Side-chain changes in an antibody Fv against a Eubacterium N-acetyltransferase

The target was an N-acetyltransferase from Eubacterium, or possibly one domain of it. Its site was a largely acidic patch of loops, strands and a short stretch of helix. Every structure and binding outcome here came from computation, and none from experiment.

Target sequence: MIKIVIPKNFEVVAPYFKEPEHKRSLYLTAMDGEELLAVARFMVKGETAELYDIINIMPEVPMAVLDGLIRTTLFQAADLGCEACRVYNVPEALKAYFEGHQFKDCGEYISHDAYVDEFFKPCPGCAGAVD

Starting Fv: VH: EVHLQQSGPELVKPGASVKMSCKTSGYNFTDSSAHWMKQSHGKSLEWIGGIYTVSLLITYNQKFKVRATLTVGRSSSTAYMDLRSLTSEDSAVYYCVRKVRVNFRTLYVWGAGTTVTVSS VL: DIVLTQSPGSLTVSLGQRATISCRASESVTKRNLKKLHWYQQKPGQSPKLLIYRASELYFGIPARFNGSGSGTDFALTINPVEADDVATYFCQQLKSVPRTFGGGTKLEIK

Backbone model:
Amino acid sequence: MIKIVIPKNFEVVAPYFKEPEHKRSLYLTAMDGEELLAVARFMVKGETAELYDIINIMPEVPMAVLDGLIRTTLFQAADLGCEACRVYNVPEALKAYFEGHQFKDCGEYISHDAYVDEFFKPCPGCAGAVD
Amino acid sequence: EVHLQQSGPELVKPGASVKMSCKTSGYNFTDSSAHWMKQSHGKSLEWIGGIYTVSLLITYNQKFKVRATLTVGRSSSTAYMDLRSLTSEDSAVYYCVRKVRVNFRTLYVWGAGTTVTVSS
Amino acid sequence: DIVLTQSPGSLTVSLGQRATISCRASESVTKRNLKKLHWYQQKPGQSPKLLIYRASELYFGIPARFNGSGSGTDFALTINPVEADDVATYFCQQLKSVPRTFGGGTKLEIK
């Protein structure tokens, strides 16, 4: 079963980043048991989330897994007080995904005009994507 | 349930400083910011400033920036405002508002206020 | 600073009627499609109570007879039907620009 979780420590994701741990970065991982499938990295700047990296660890991660990772990242940003989101360094494979969710090109990043907690409506009675 | 406790009333002389506190308590919530408001007797509210508990960004109303200092405690459960060089015009109720998230819902939790009286 | 002008300054209505309170901003309080305006109710001796956020979103626990509307510079709070418990002063607040600012208030009375 695939779960979206906060990694126990930076060492879990460290091999997939060239730079050392950025102190203010937050990470979410898509896991299948102990197997790391994908990683998202973002920062909170006031009420804006800045999503910098979405990295496929496995070569054929299904879009449903990346969708879950992105949705959970945005829900986590909302939990941290964010109202807006900017996505940097959009992987080519995800450009159509973000365009399909009404993200707009702003040059160095893409963004959405709605409140971040309104991009994706949670299902009634669900505890959310981070379990 | 998330609850907010503000520090008790202050009676001080002109020129003094006060440090007010604002503590959130409850179960399973995420605290993102604290904002401070001033309300003089019979008047509307003025926003003094805000502090974001994750980014530690602080924004001030320029009117108060020289005399006000916003901080947060170690666990981010308590926010503080230090207001300096008080005059009679600072006599007011000071509200703390905490932005929190519980089960995908955003709550804006208001304190009961801290009454500051500056006697001349 | 963004100035918020509320009208009327006071309002008297009969129980069961509709009350409408206006809040006009000196410049747009909408950033892209984010409507950064709140409405509050305040009774004497009490802290403000959030009614509406994001211009039109009903806050948790607030009855559906409260309704917020508007965009850009022109916003309204509507109470329909008005009940005895609604006697209070009502404020709008913009959160688009620093400093965040409040309207001067509208006192609602019944009779």
């Amino acid at each position: 079963m695939i779960k979206i979780v906060i990694p126990k420590n930076f060492e879990v994701v460290a091999p997939y980043f060239k730079e050392p741990e950025h102190k203010r970065s937050l990470y979410l991982t898509a896991m299948d048991g102990e197997e790391l499938l994908a990683v998202a990295r973002f920062m909170v700047k006031g009420e804006t989330a800045e999503l910098y990296d979405i990295i496929n660890i496995m070569p054929e991660v299904p879009m449903a897994v990346l969708d879950g990772l992105i949705r959970t990242t945005l829900f986590q940003a909302a939990d941290l007080g964010c109202e807006a989101c900017r996505v940097y360094n959009v992987p080519e494979a995800l450009k159509a995904y973000f365009e399909g969710h009404q993200f707009k090109d702003c040059g160095e990043y893409i963004s959405h005009d709605a409140y971040v907690d309104e991009f994706f409506k949670p299902c009634p009675g669900c505890a959310g994507a981070v379990d | 349930e998330v609850h907010l406790q503000q520090s008790g009333p202050e009676l001080v002389k002109p020129g003094a400083s006060v440090k007010m506190s604002c503590k959130t308590s409850g179960y399973n919530f995420t605290d993102s910011s604290a904002h401070w408001m001033k309300q003089s007797h019979g008047k509307s509210l003025e926003w003094i400033g805000g502090i974001y508990t994750v980014s530690l960004l602080i924004t001030y109303n320029q009117k108060f920036k020289v005399r006000a200092t916003l901080t947060v405690g170690r666990s981010s459960s308590t926010a503080y405002m230090d207001l300096r060089s008080l005059t009679s015009e600072d006599s007011a109720v000071y509200y703390c508002v905490r932005k929190v998230r519980v089960n995908f819902r955003t709550l804006y939790v208001w304190g009961a206020g801290t009454t500051v009286t500056v006697s001349s | 600073d963004i100035v918020l002008t509320q009208s009327p300054g006071s309002l008297t209505v009969s129980l069961g009627q509709r009350a409408t309170i206006s809040c006009r901003a000196s410049e747009s309080v909408t950033k892209r499609n984010l409507k950064k305006l709140h409405w509050y109710q305040q009774k004497p001796g009490q802290s403000p109570k959030l009614l509406i956020y994001r211009a039109s979103e009903l806050y948790f626990g607030i009855p559906a007879r409260f309704n917020g509307s508007g965009s850009g510079t022109d916003f309204a709070l509507t109470i329909n039907p008005v009940e005895a418990d609604d006697v209070a002063t009502y404020f709008c607040q913009q959160l688009k620009s620093v400093p965040r600012t409040f309207g001067g208030g509208t006192k609602l009375e019944i009779k």

Binder residues carry H: or L: for the heavy or light chain, numbered sequentially along each chain, and unprefixed residues belong to the target. The starting design was the first running best.

Trial 1 put aspartate in place of H:Val54, which packed on Leu80, and tyrosine in place of H:Phe104, which had no stable contact. The variant's predicted affinity sank far below the running best, and it could not be placed reliably on the target. A charge against Leu80 may have been costly, but the two changes were not separated.

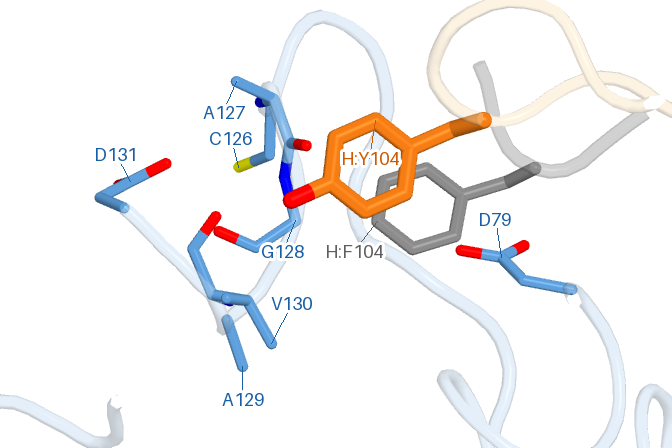
Tyrosine in place of H:Phe104, overlaid on the earlier pose near Asp79 and Cys126 to Asp131, with the old side chain gray, the new one orange and the target blue. Each close-up shows one of several predicted models, with close polar atoms joined by dashes; only those that persist from model to model count as bonds in the text.

Trial 2 put lysine in place of L:Arg54, which lay against Tyr115 and formed salt bridges with Asp117 and Glu118. The binder was now predicted to bind far less readily, with no dependable pose. Positive charge alone was apparently insufficient, perhaps because arginine's flat guanidinium can rest on a ring while reaching two carboxylates.

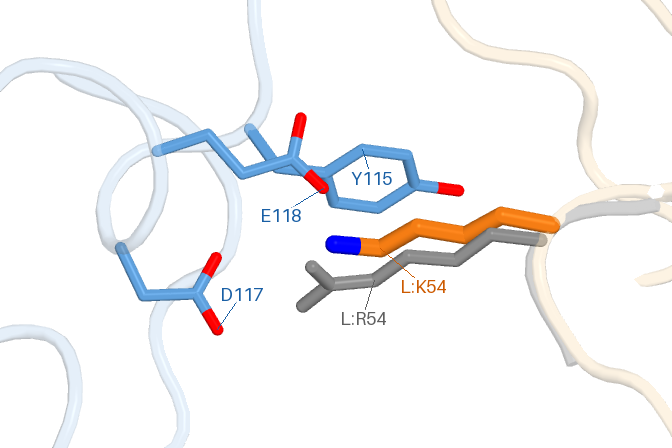
Lysine in place of L:Arg54, overlaid on the earlier pose beside Tyr115, Asp117 and Glu118.

Trial 3 put alanine in place of H:Arg101 and aspartate in place of L:Glu57. The arginine packed on Ala78 and Asp79, hydrogen-bonded to the Ala78 backbone and paired with Asp79 and Asp117, while the glutamate sat near the like-charged Glu118. The variant was expected to fall far short of the running best, and its placement was uncertain. Losing the arginine seemed the likelier cause, though this was not isolated.

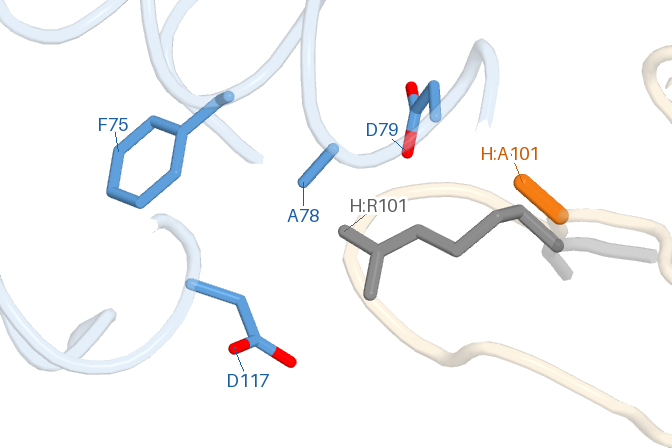
Alanine in place of H:Arg101, overlaid on the earlier pose near Ala78, Asp79 and Asp117.

Trial 4 put glycine in place of L:Arg32, which hydrogen-bonded to Ser111 and formed a salt bridge with Asp113. Bearing this change, the binder was predicted to bind more strongly, and it became the running best. The glycine only grazed Asp113, but neighbouring L:Asn33 gained a backbone-to-backbone hydrogen bond with it. Glycine's flexibility may have let the loop settle closer, outweighing the lost salt bridge.

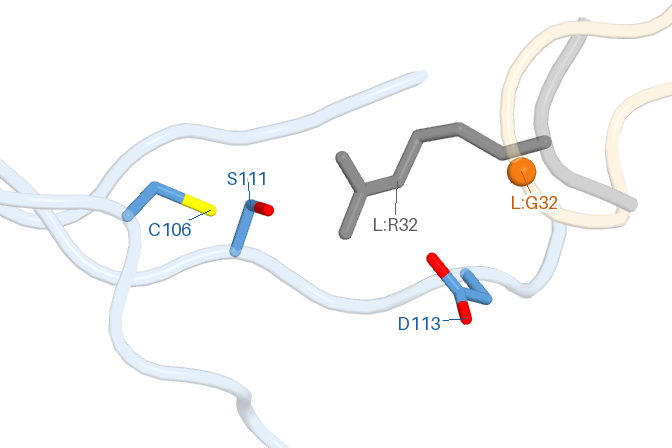
Glycine in place of L:Arg32, with Cys106, Ser111 and Asp113.

Trial 5 put threonine in place of H:Ser55, which in the running best packed on Val44 and hydrogen-bonded to the Gly46 backbone. The modelled interaction was greatly weakened, and no credible pose emerged. Threonine kept the hydroxyl, so its branch next to the backbone may have crowded the site.

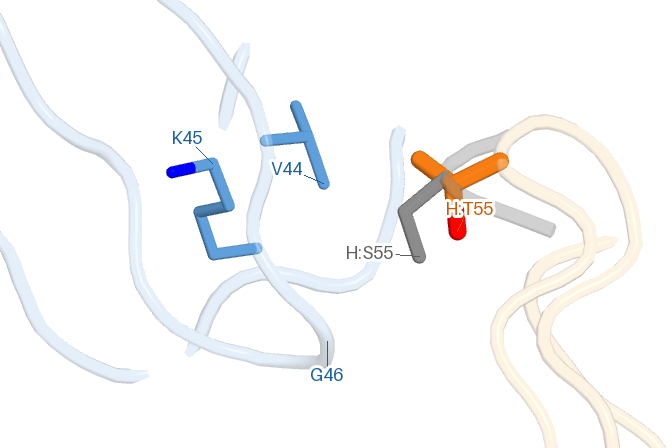
Threonine in place of H:Ser55, overlaid on the earlier pose beside Val44, Lys45 and Gly46.

Trial 6 put aspartate in place of the same H:Ser55, again at Val44 and Gly46. Predicted affinity rose above the running best, and the change was carried forward. Aspartate kept both contacts and added packing on Lys45, while L:Leu34 gained a backbone-to-backbone hydrogen bond with Asp113. Branching farther out than threonine, it may have fitted more easily, and the nearby lysine may have suited its charge.

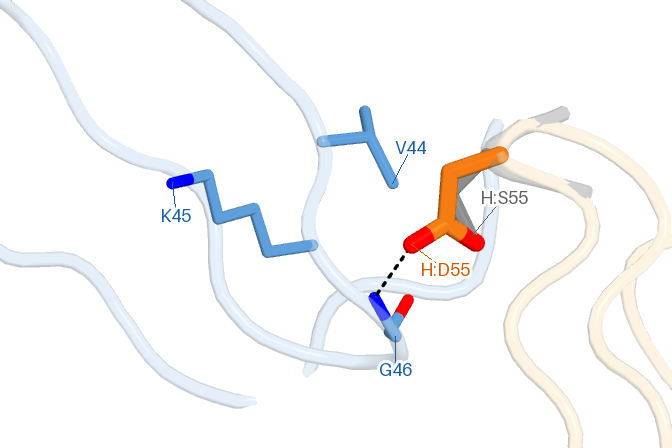
Aspartate in place of H:Ser55, with Val44, Lys45 and Gly46.

Trial 7 put arginine in place of H:Tyr52, which packed on Gly46 and Glu47, and isoleucine in place of L:Leu34, which lay along Asp113, Ala114 and Tyr115 and bonded to the Asp113 backbone. The binder was now predicted to bind much less readily and had no trustworthy pose. Either losing the flat ring or adding a branch near the light-chain backbone could have been responsible.

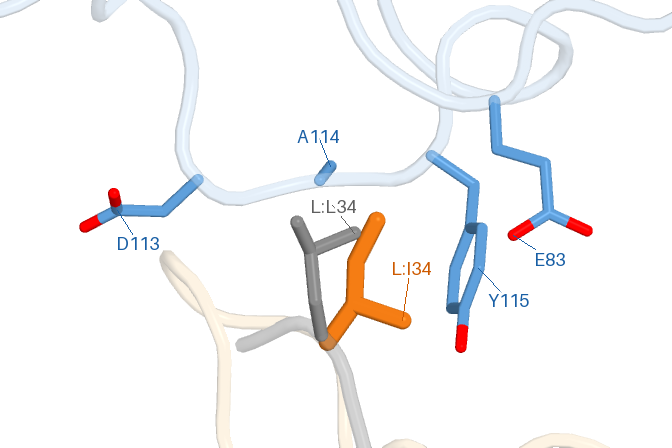
Isoleucine in place of L:Leu34, overlaid on the earlier pose near Glu83, Asp113, Ala114 and Tyr115.

Trial 8 put threonine in place of H:Ser32, which brushed Leu80 and Gly81, and leucine in place of H:Arg101, which packed on Ala78 and Asp79 and paired with the latter. The variant was expected to fall well short of the running best. Threonine packed on Leu80 and Gly81, but leucine kept only the packing on Asp79. The lost salt bridge plausibly outweighed any gain.

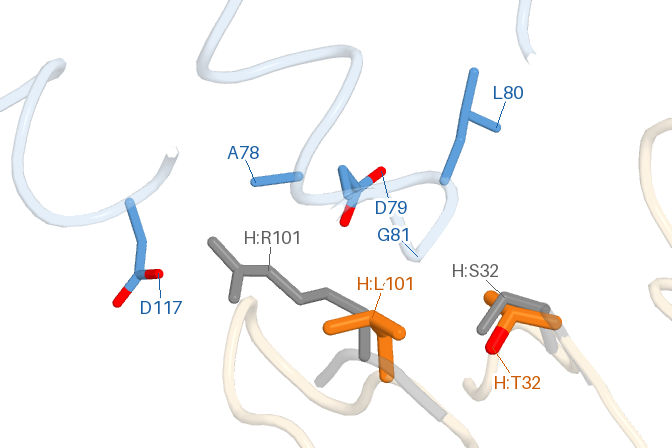
Leucine in place of H:Arg101 and threonine in place of H:Ser32, with Ala78 to Gly81 and Asp117.

Trial 9 put arginine in place of H:Lys99, which bridged Glu47 and Glu83 and hydrogen-bonded to the Gly81 backbone. With this change, the binder was predicted to bind less strongly. Arginine bonded to the Ala78 backbone and packed on Gly81, and H:Tyr52 gained a hydrogen bond to Glu47, but both salt bridges disappeared. Lysine's compact tip apparently fitted better between the glutamates.

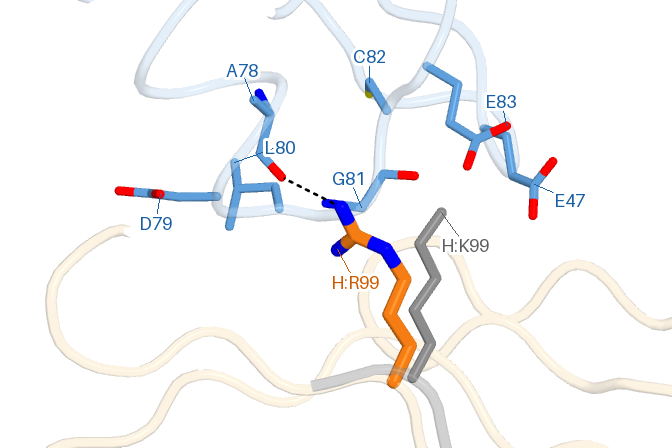
Arginine in place of H:Lys99, with Glu47, Ala78, Gly81 and Glu83.

Trial 10 put glycine in place of H:Leu56, which made no lasting contact. The modelled interaction was roughly preserved, and the running best stayed as it was. Glycine made no lasting contact either, suggesting that this side chain contributed little.

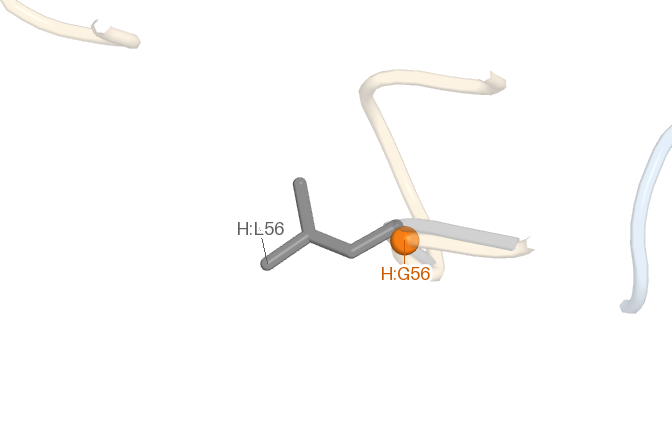
Glycine in place of H:Leu56, with no target residue near enough to draw.

Trial 11 put asparagine in place of H:Tyr108, which grazed Glu83, and isoleucine in place of L:Lys35, whose backbone hydrogen-bonded to Tyr115. Predicted affinity sank far below the running best. The backbone bond survived and only the faint Glu83 contact was lost, so the contacts did not explain a drop this large.

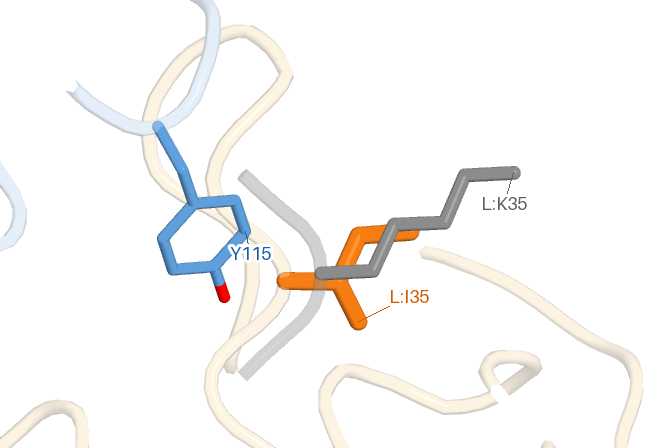
Isoleucine in place of L:Lys35, beside Tyr115.

Trial 12 put methionine in place of both H:Phe104, which grazed Asp79, and L:Leu34, which lay along Asp113 to Tyr115. The binder was now predicted to bind more readily, and both changes were carried forward. Each methionine kept its predecessor's contacts, including the backbone bond from position 34 to Asp113. Flexible side chains may have fitted more snugly, but the contacts showed no clear reason, and neither change could be credited alone.

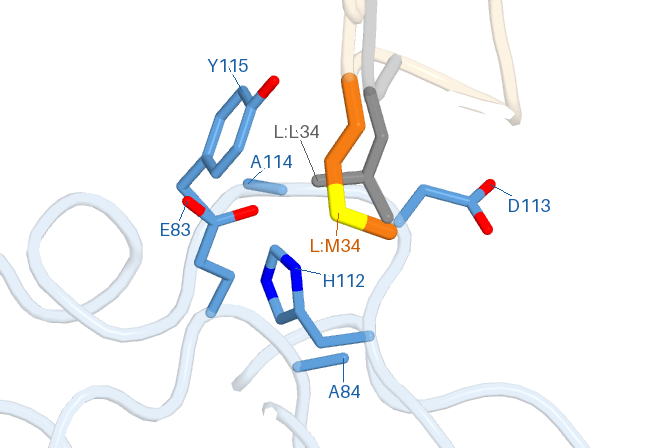
Methionine in place of L:Leu34, with Glu83, Ala84 and His112 to Tyr115.

Trial 13 put leucine in place of H:Met104, at the edge of Asp79, and isoleucine in place of L:Met34, along Asp113 to Tyr115. The variant was expected to fall short of the running best. Leucine still grazed Asp79, whereas isoleucine kept only the packing on Asp113, losing the backbone bond, Ala114 and Tyr115. This pointed to branching near the backbone as the likely problem, consistent with trial 7.

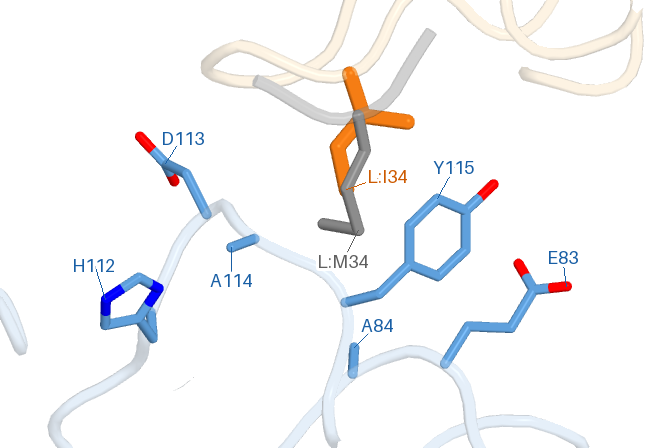
Isoleucine in place of L:Met34, with Glu83, Ala84 and His112 to Tyr115.

Trial 14 put phenylalanine in place of H:Ser32, which brushed Leu80 and Gly81, and methionine in place of H:Arg101, which lay on Ala78 and paired with Asp79. Bearing these changes, the binder was predicted to bind far less strongly. It took a different pose, with phenylalanine on Leu26, Val44 and Leu80, and methionine on Leu26 and Gln76. Added bulk, the lost charge or both may have displaced it.

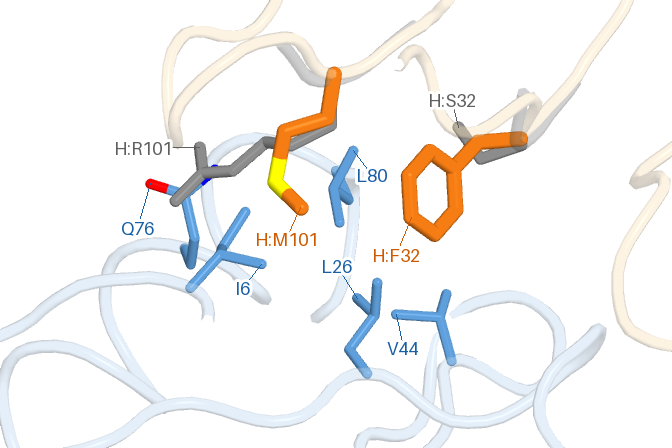
Methionine in place of H:Arg101 and phenylalanine in place of H:Ser32, with the old binder overlaid on the new pose near Leu26, Val44, Gln76 and Leu80.

Trial 15 put isoleucine in place of H:Thr30, which lightly touched Asp79 and Leu80. The modelled interaction was about the same, and the change was not kept. Isoleucine packed on Asp79, where extra hydrocarbon against an acidic residue presumably offered little.

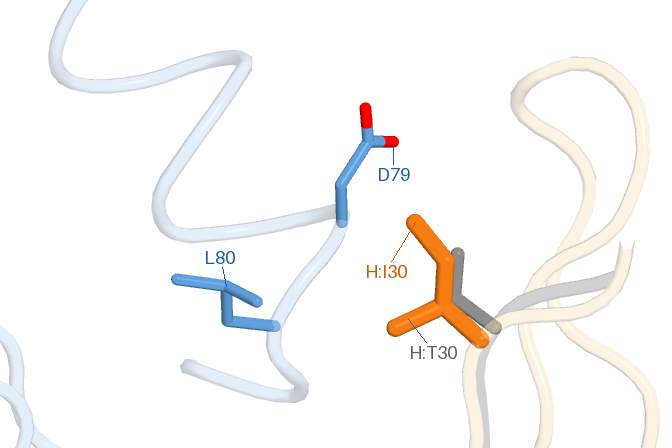
Isoleucine in place of H:Thr30, with Asp79 and Leu80.

The best design overall came from trial 12 and carried H:Asp55, H:Met104, L:Gly32 and L:Met34. It was predicted to bind far better than the start, with moderate confidence in the modelled interface.

Final Fv: VH: EVHLQQSGPELVKPGASVKMSCKTSGYNFTDSSAHWMKQSHGKSLEWIGGIYTVDLLITYNQKFKVRATLTVGRSSSTAYMDLRSLTSEDSAVYYCVRKVRVNMRTLYVWGAGTTVTVSS VL: DIVLTQSPGSLTVSLGQRATISCRASESVTKGNMKKLHWYQQKPGQSPKLLIYRASELYFGIPARFNGSGSGTDFALTINPVEADDVATYFCQQLKSVPRTFGGGTKLEIK

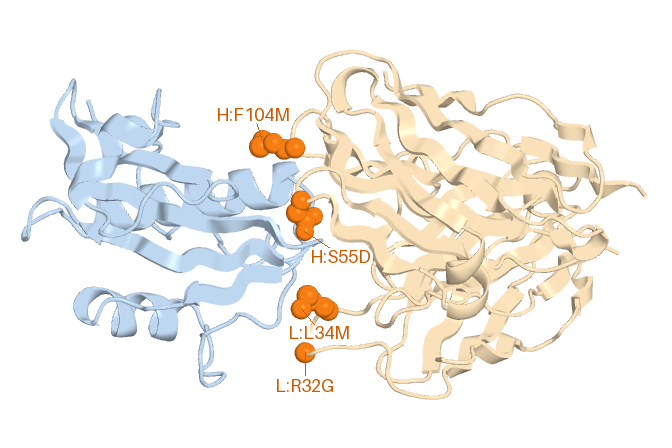
The final complex, with the target pale blue, the binder pale orange and the side chains that differ from the start as orange spheres.

The predictions favored specific positive side chains against this target's acids: H:Lys99 between Glu47 and Glu83, and L:Arg54 across Tyr115, Asp117 and Glu118. They also appeared to favor H:Arg101 at Asp79, although it was never changed alone. L:Lys36 and L:Arg100 supplied further salt bridges, to Glu83 and Glu47, but went untested. Along Asp113 to Tyr115, the predictions favored backbone hydrogen bonding, with glycine at L:32 and a hydrophobic side chain such as methionine at L:34. Beside Val44 to Gly46 they favored aspartate at H:55, flanked by the packing of H:Tyr52 and H:Val54. They argued against exchanging lysine and arginine at H:99 or L:54, against threonine at H:55 and, less directly, against isoleucine at L:34 or an uncharged residue at H:101.